Researcher: The site we want to cover on this target is awkward. One helix presents small and greasy residues (L21, P22, A23, A27, L33) with charged ones among them (E25, K29, E30), and a second stretch adds V93, R96 and A97. A binder has to cover the greasy surface without stranding the charges. The target is a bacterial S-adenosylmethionine decarboxylase proenzyme, possibly a single domain of it, and the binder is a nanobody.

Target sequence: MSFAGTHLLIDLSGAENLDDLPAIETALKEAALAGGATILNSDLHHFEPNGGVSGVVILAESHITIHTWPEKGFAALDVFMCGECDPYKSIPVLKRAFKPTAIQVSESRRGLQV

Starting nanobody: QVQLQESGGGLVQAGGSLRLSCTYSGQTGSVFAMGWFRQAPGKERETVATIMKYSGYTQYADAVKGRFTISRDNAKDTVYLEMNSLKPEDTAVYYCASMEYIGGRIIPVNWGQGTQVTVSS

The predicted pose of the binder on its target:
């Protein structure tokens, strides 16, 4: 079966470190490297204190995105990777960085009809 | 900025063991990895071992594989280098560094003052 890439939607509940922009950016970049991806650029925005972070890490193989709600202990991510990369390898990195009490992962195979 | 302090160096006979410690503090959010480096007289500073911040993945210079172990204690903000089966060629000043992802590479950015390790035959 052929498809363009694997896209993980990841919900982290009971999570920590959700308002620390440098730490979040570091975590996403390490997650990308763990998946075998090549980092091209990143753009993350920190809202007012305790307002969370929204951002993207652009990869040669697609991207990782995040939006955090520190007041809820919740982060929504997506990890999209094509080629020989494995987005599932990003999950242990995200767990160590954000220390969630629960994680929910949904997978989509993108581009099945291509 | 990250502040780093090494300790644990000293004089030891060949075949002996030492454990180096490095405590770190400050603005550690951008730290990607921690590393131990060494510089012998008349030589360039070289990587000894590194450990990734979140995955804990380690890498070692060929010369120290199987003899040295890098590790972290998250509760104490401390990174360690356990050095076993020491050889005279391990004699050097050992430096701890915090490393960041810059320009597609993980490179040292902040350095400690260094601790002398001397291995006598």

Modeller: Numbering runs sequentially along each chain. One caution applies throughout: the structures and the effects on binding are all computed, and no experiment has tested them. In the starting model, CDR1 supplies G29 and F32, CDR2 supplies M52, Y54 and S55, and CDR3 supplies Y101. Y54 has the broadest contact.

Researcher: Start in CDR3, with Y to H at position 101. The tyrosine lies against the target's L33 and I39. What does histidine do there?

Modeller: This mutation is expected to hurt, so the template stays as it is. H101 gains an H-bond to the target's K29 and still touches I39, but its packing on L33 is gone. Histidine is smaller and more polar than tyrosine, which probably suits this greasy spot less well.

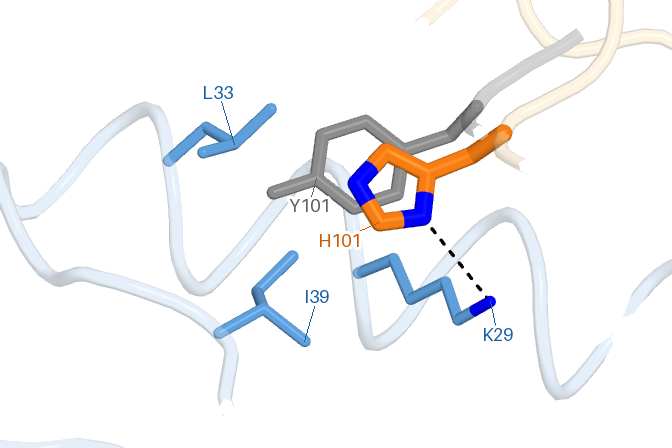
Y101H in close-up, with the old side chain in gray, the new one in orange and the target's K29, L33 and I39 in blue. In every panel, a dashed line is a polar contact in that particular model; the text goes by what most predictions agree on, which may be fewer bonds.

Researcher: Next is CDR1, with G to L at position 29. The glycine has no side chain, and its backbone H-bonds with the target's A23 and T26.

Modeller: Computed binding goes down by a wide margin, and the template is unchanged. The model no longer finds a dependable placement for the binder, so there are no new contacts to interpret. A likely reason is size: leucine adds bulk where the backbone itself sits close to the target.

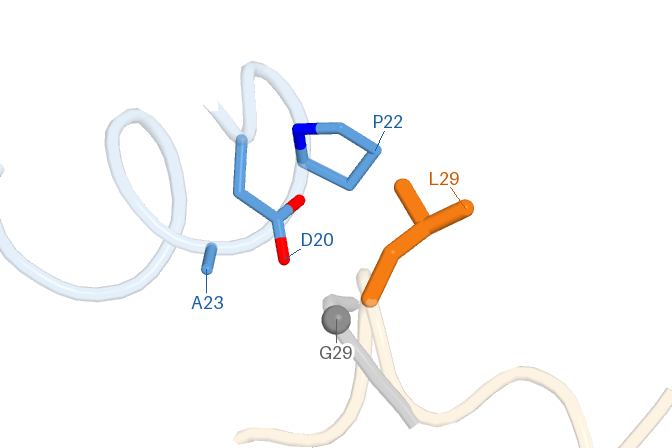
G29L laid onto the earlier design's pose, near the target's D20, P22 and A23.

Researcher: The next design has two mutations, F to W at position 32 in CDR1 and Y to S at position 54 in CDR2. F32 packs against the target's T26, K29, E30 and L33. Y54 covers T26, A27, E30, V93, R96 and A97, and its backbone H-bonds to E30 and R96.

Modeller: The pair is predicted to bind much more weakly, and the template stays. Again the modelling gives no trustworthy pose. Serine is far smaller than tyrosine, so lost coverage at position 54 is a plausible factor, but the two mutations were made together and neither can be blamed alone.

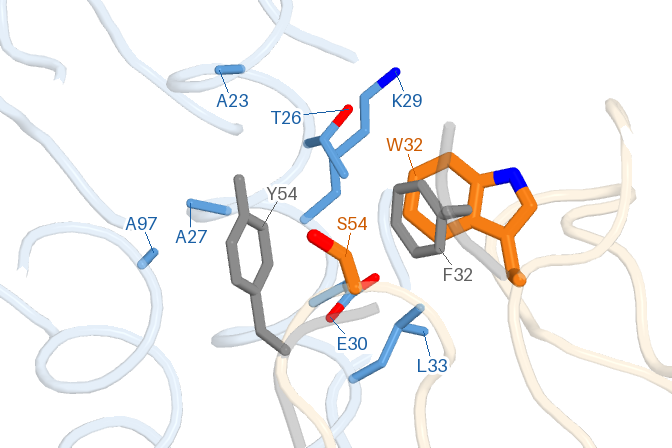
F32W and Y54S in close-up, with the target's A23, T26, A27, K29, E30, L33 and A97.

Researcher: Another pair, both in CDR2: K to R at position 53 and Y to D at position 57. K53 only grazes the target's T26 and E30, and Y57 has no lasting contact with the target.

Modeller: This design outperforms the template in silico and replaces it, so R53 and D57 are carried forward. The contacts don't say why. R53 grazes the same two residues as the lysine did, and D57 is as detached as Y57 was. The gain belongs to the pair, with no way to divide it.

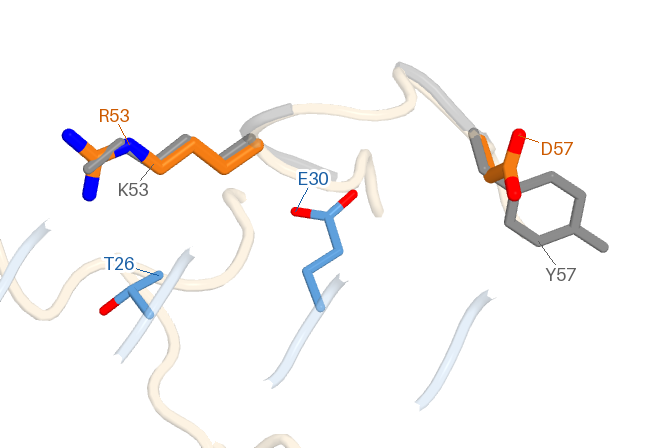
K53R and Y57D in close-up, with the target's T26 and E30.

Researcher: Back to position 54, now alone, with Y to L. In the new template Y54 packs on the target's A27, E30, V93, R96 and A97, with backbone H-bonds to E30 and R96.

Modeller: Computed binding falls steeply, and the template holds. Yet L54 keeps every one of those contacts, including both backbone H-bonds, so the contact list doesn't account for the drop. What leucine lacks is an aromatic ring, and that may be what matters here.

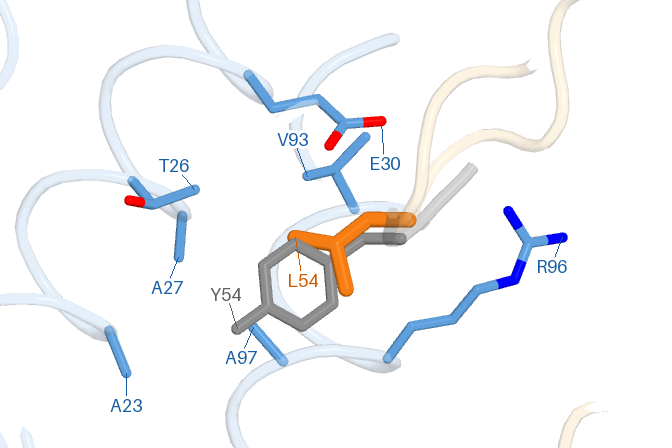
Y54L in close-up, with the target's A23, T26, A27, E30, V93, R96 and A97.

Researcher: What about a charged residue at the same place, Y to D at position 54? The tyrosine's contacts are those just listed.

Modeller: It is expected to hurt badly, and the template doesn't change. No reliable pose emerges. Aspartate is small and negatively charged, and the target's E30 is negative too, so repulsion is a reasonable suspicion.

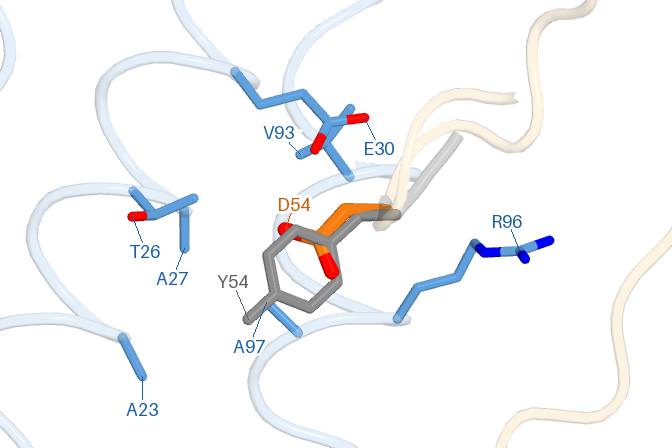
Y54D in close-up, with the target's A23, T26, A27, E30, V93, R96 and A97.

Researcher: Then try positive charge, in two places at once: G to R at position 29 and Y to K at position 54. G29 gives a backbone H-bond to the target's T26, and Y54 has the same broad contact as before.

Modeller: The double mutant underperforms the template by a large margin in silico and is set aside. The binder's placement is once more too uncertain to read contacts from. Both mutations bring in long, charged side chains, which may fit poorly against the small and greasy parts of the site, but their effects can't be separated.

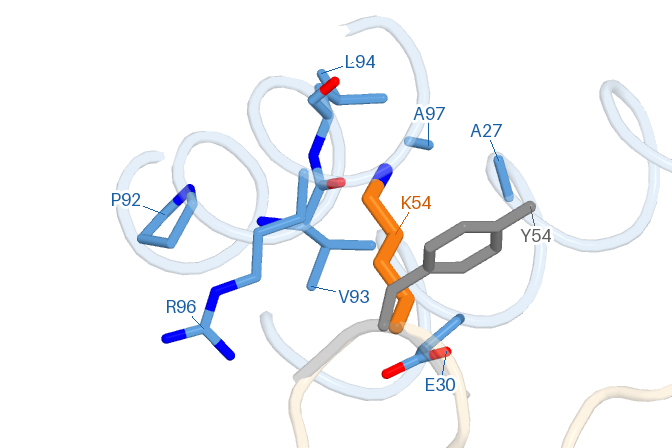
Y54K, from the G29R and Y54K design, laid onto the earlier design's pose, near the target's A27, E30, P92, V93, L94, R96 and A97.

Researcher: Position 53 now holds arginine, which lightly touches the target's T26 and E30. How does R to H at position 53 fare?

Modeller: It is predicted to bind more weakly, so R53 stays. H53 keeps only a light touch on E30. Histidine is shorter and usually carries less positive charge, which probably makes it a poorer neighbour for that acidic residue.

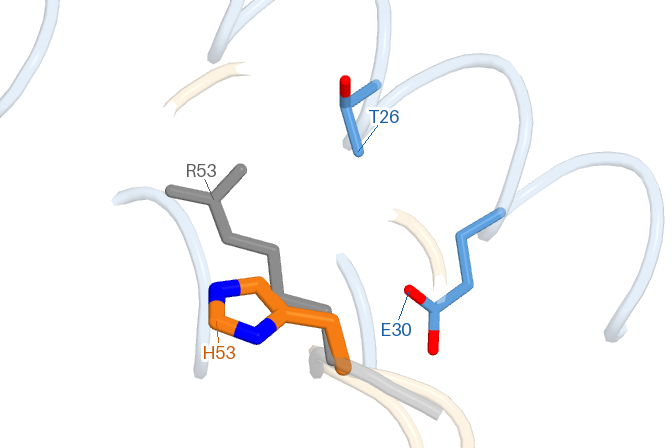
R53H in close-up, with the target's T26 and E30.

Researcher: In CDR3, consider I to P at position 106. The isoleucine just reaches the target's L33.

Modeller: Computed binding is essentially level with the template, and the mutation is not carried forward. P106 has no lasting contact with the target. Since the isoleucine's own contact was so slight, there was probably little to lose.

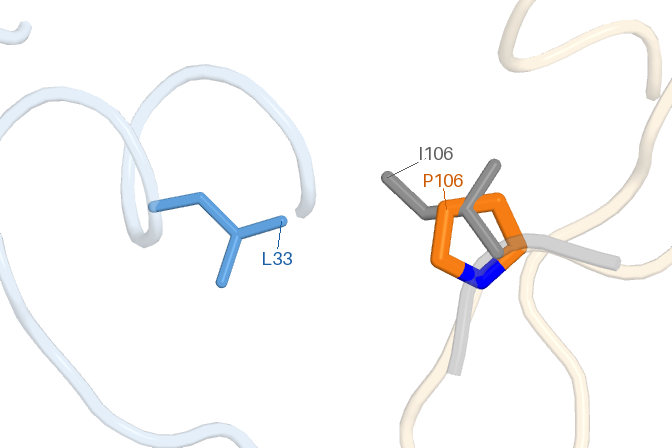
I106P in close-up, with the target's L33.

Researcher: Returning to CDR1, take S to Y at position 30. The serine lightly touches the target's P22 and T26.

Modeller: This mutation is expected to help, and Y30 joins the template. The tyrosine packs on P22, while the backbone H-bond from the binder's S55 to the target's R96 drops out of the model. A large aromatic side chain offers P22 far more surface than serine can, which likely outweighs that loss.

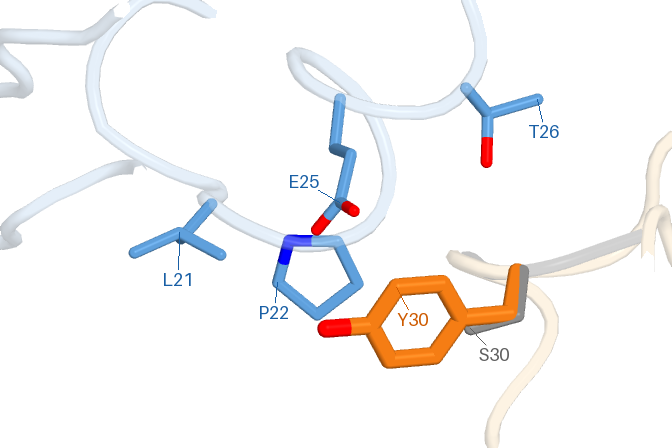
S30Y in close-up, with the target's L21, P22, E25 and T26.

Researcher: Position 54 again, with a branched side chain: Y to I. In this template Y54 packs on the target's T26, A27, E30, V93, R96 and A97, with a backbone H-bond to E30.

Modeller: Computed binding drops sharply, and Y54 remains. I54 still covers A27, E30, V93 and A97 and keeps the backbone H-bond, but it loses T26 and R96. Like leucine, isoleucine is greasy without being aromatic, so the same inference fits both.

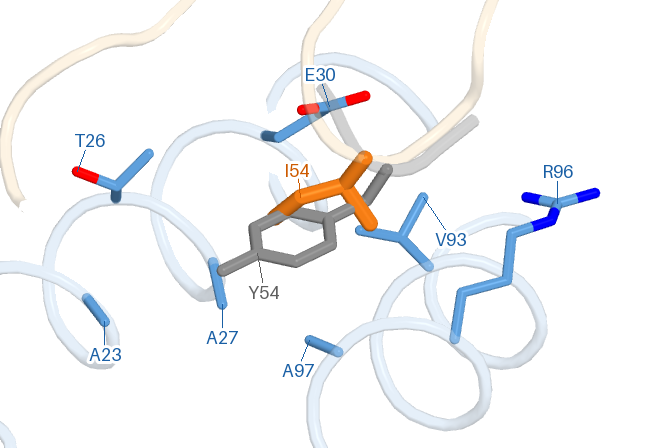
Y54I in close-up, with the target's A23, T26, A27, E30, V93, R96 and A97.

Researcher: Histidine has been tried at position 101. Now take Y to M there, where the tyrosine rests on the target's L33 and I39.

Modeller: The methionine underperforms in silico, and Y101 stays. M101 touches the same two residues, so the contacts themselves don't explain the result. Methionine is greasy but has no ring, whereas histidine has a ring but is more polar. Tyrosine's large aromatic surface may be what neither one replaces.

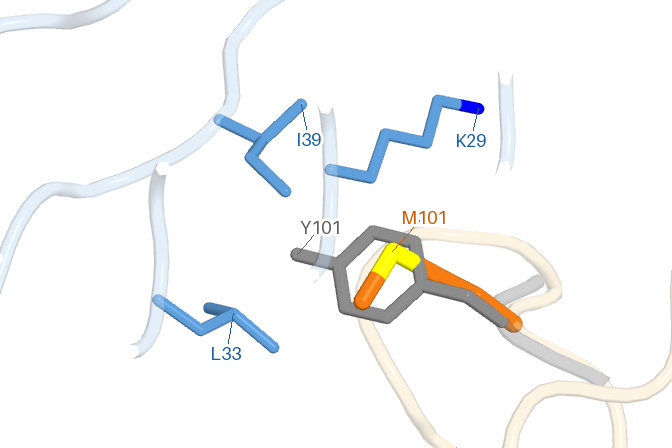
Y101M in close-up, with the target's K29, L33 and I39.

Researcher: Two CDR1 mutations together: G to S at position 29 and Y to R at position 30. G29 gives a backbone H-bond to the target's T26, and Y30 packs on P22.

Modeller: The pair is predicted to bind more weakly, and the template is kept. On paper it gains contacts. S29 H-bonds to the target's D20, packs on P22 and A23 and keeps its backbone H-bond to T26; R30 still packs on P22; and S55 recovers its H-bond to R96. The one listed loss is Y54's packing on T26. The contacts therefore don't explain the result, and it can't be assigned to either mutation.

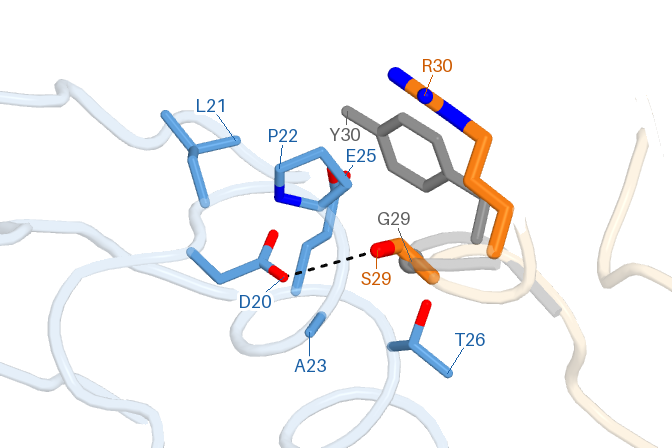
G29S and Y30R in close-up, with the target's D20, L21, P22, A23, E25 and T26.

Researcher: The neighbouring V31 lightly touches the target's T26. What about V to R at position 31?

Modeller: It is expected to hurt, so the valine stays. R31 touches T26 just as lightly, but the backbone H-bond from G29 to T26 disappears. Replacing a compact, greasy side chain with a long, charged one may disturb this part of CDR1, though the evidence is thin.

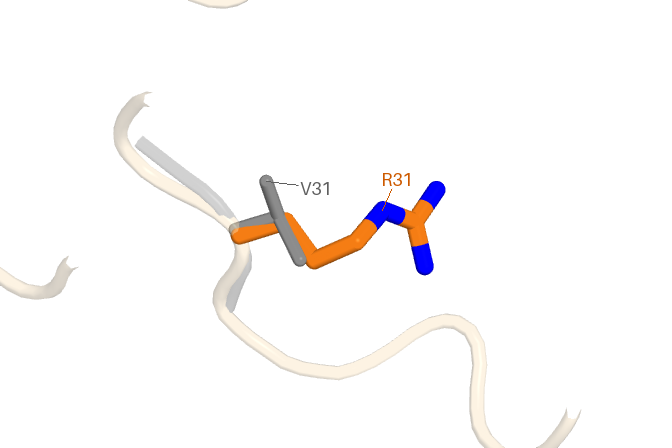
V31R in close-up, with no target residue near enough to be drawn.

Researcher: One more aromatic question at position 54: Y to W. The tyrosine packs on the target's T26, A27, E30, V93, R96 and A97, with a backbone H-bond to E30.

Modeller: Computed binding goes up, and W54 enters the template. It packs on A23, A27, E30 and A97, H-bonds to T26 and keeps the backbone H-bond to E30, but gives up V93 and R96. Elsewhere, Y30 gains an H-bond to E25 and R53 gains one to T26, while G29 loses its backbone H-bond to T26. Tryptophan's large aromatic surface probably suits the alanines here.

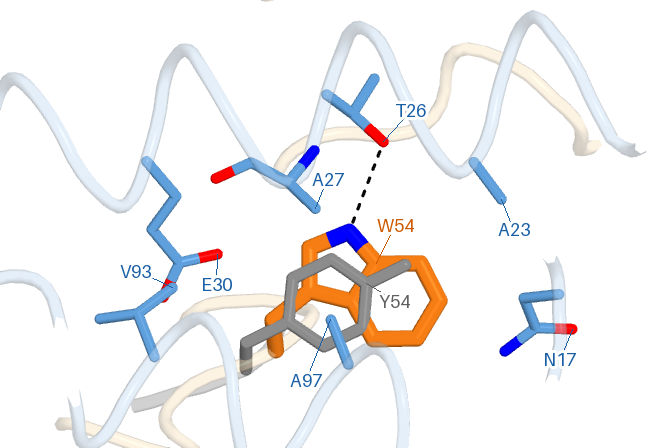
Y54W in close-up, with the target's N17, A23, T26, A27, E30, V93 and A97.

Researcher: Beside it in CDR2 is S55, which H-bonds to the target's E30 and R96 through its backbone and makes a further H-bond to E30. Consider S to H at position 55.

Modeller: This one is predicted to bind far more weakly, and S55 stays. H55 keeps a backbone H-bond to E30 and packs on P92 and V93, but the H-bond to R96 and the extra one to E30 are gone. The bulkier ring probably can't sit where the small serine does.

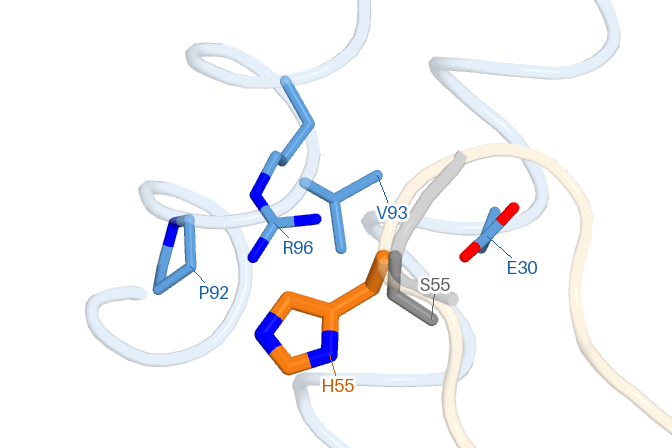
S55H in close-up, with the target's E30, P92, V93 and R96.

Researcher: So which design stands at the end?

Modeller: The best one combines S30Y, K53R, Y54W and Y57D, and it is predicted to bind far more tightly than the starting nanobody.

Final design: QVQLQESGGGLVQAGGSLRLSCTYSGQTGYVFAMGWFRQAPGKERETVATIMRWSGDTQYADAVKGRFTISRDNAKDTVYLEMNSLKPEDTAVYYCASMEYIGGRIIPVNWGQGTQVTVSS

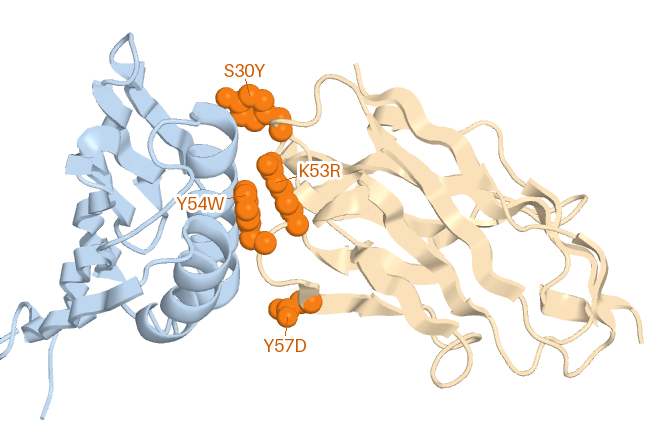
The whole final complex, with the target in pale blue, the binder in pale orange and the side chains that differ from the start as orange spheres.

Researcher: What does this target want from a binder?

Modeller: The predictions favor a large aromatic residue at position 54, over the alanines and E30. Tryptophan does better than tyrosine there, while leucine, isoleucine and aspartate each fall far short, even when contacts survive. Position 101 favors tyrosine against L33 and I39, over histidine or methionine. At position 30, tyrosine beats serine by covering P22, and in the final model it also H-bonds to E25.

Position 55 favors a small serine that can H-bond with E30 and R96. Position 29 favors glycine over leucine; serine and arginine were tried there only alongside other mutations, so they remain open. Arginine at position 53 is favored over histidine, but its advantage over lysine was seen only together with Y57D. F32 packs well in the model, yet tryptophan there was never tested alone.

What to avoid, on these predictions, is bulk at positions 29 and 55, arginine at position 31, and a non-aromatic side chain at position 54. A matching contact list is no guarantee either: L54 and M101 kept their contacts and still lost ground.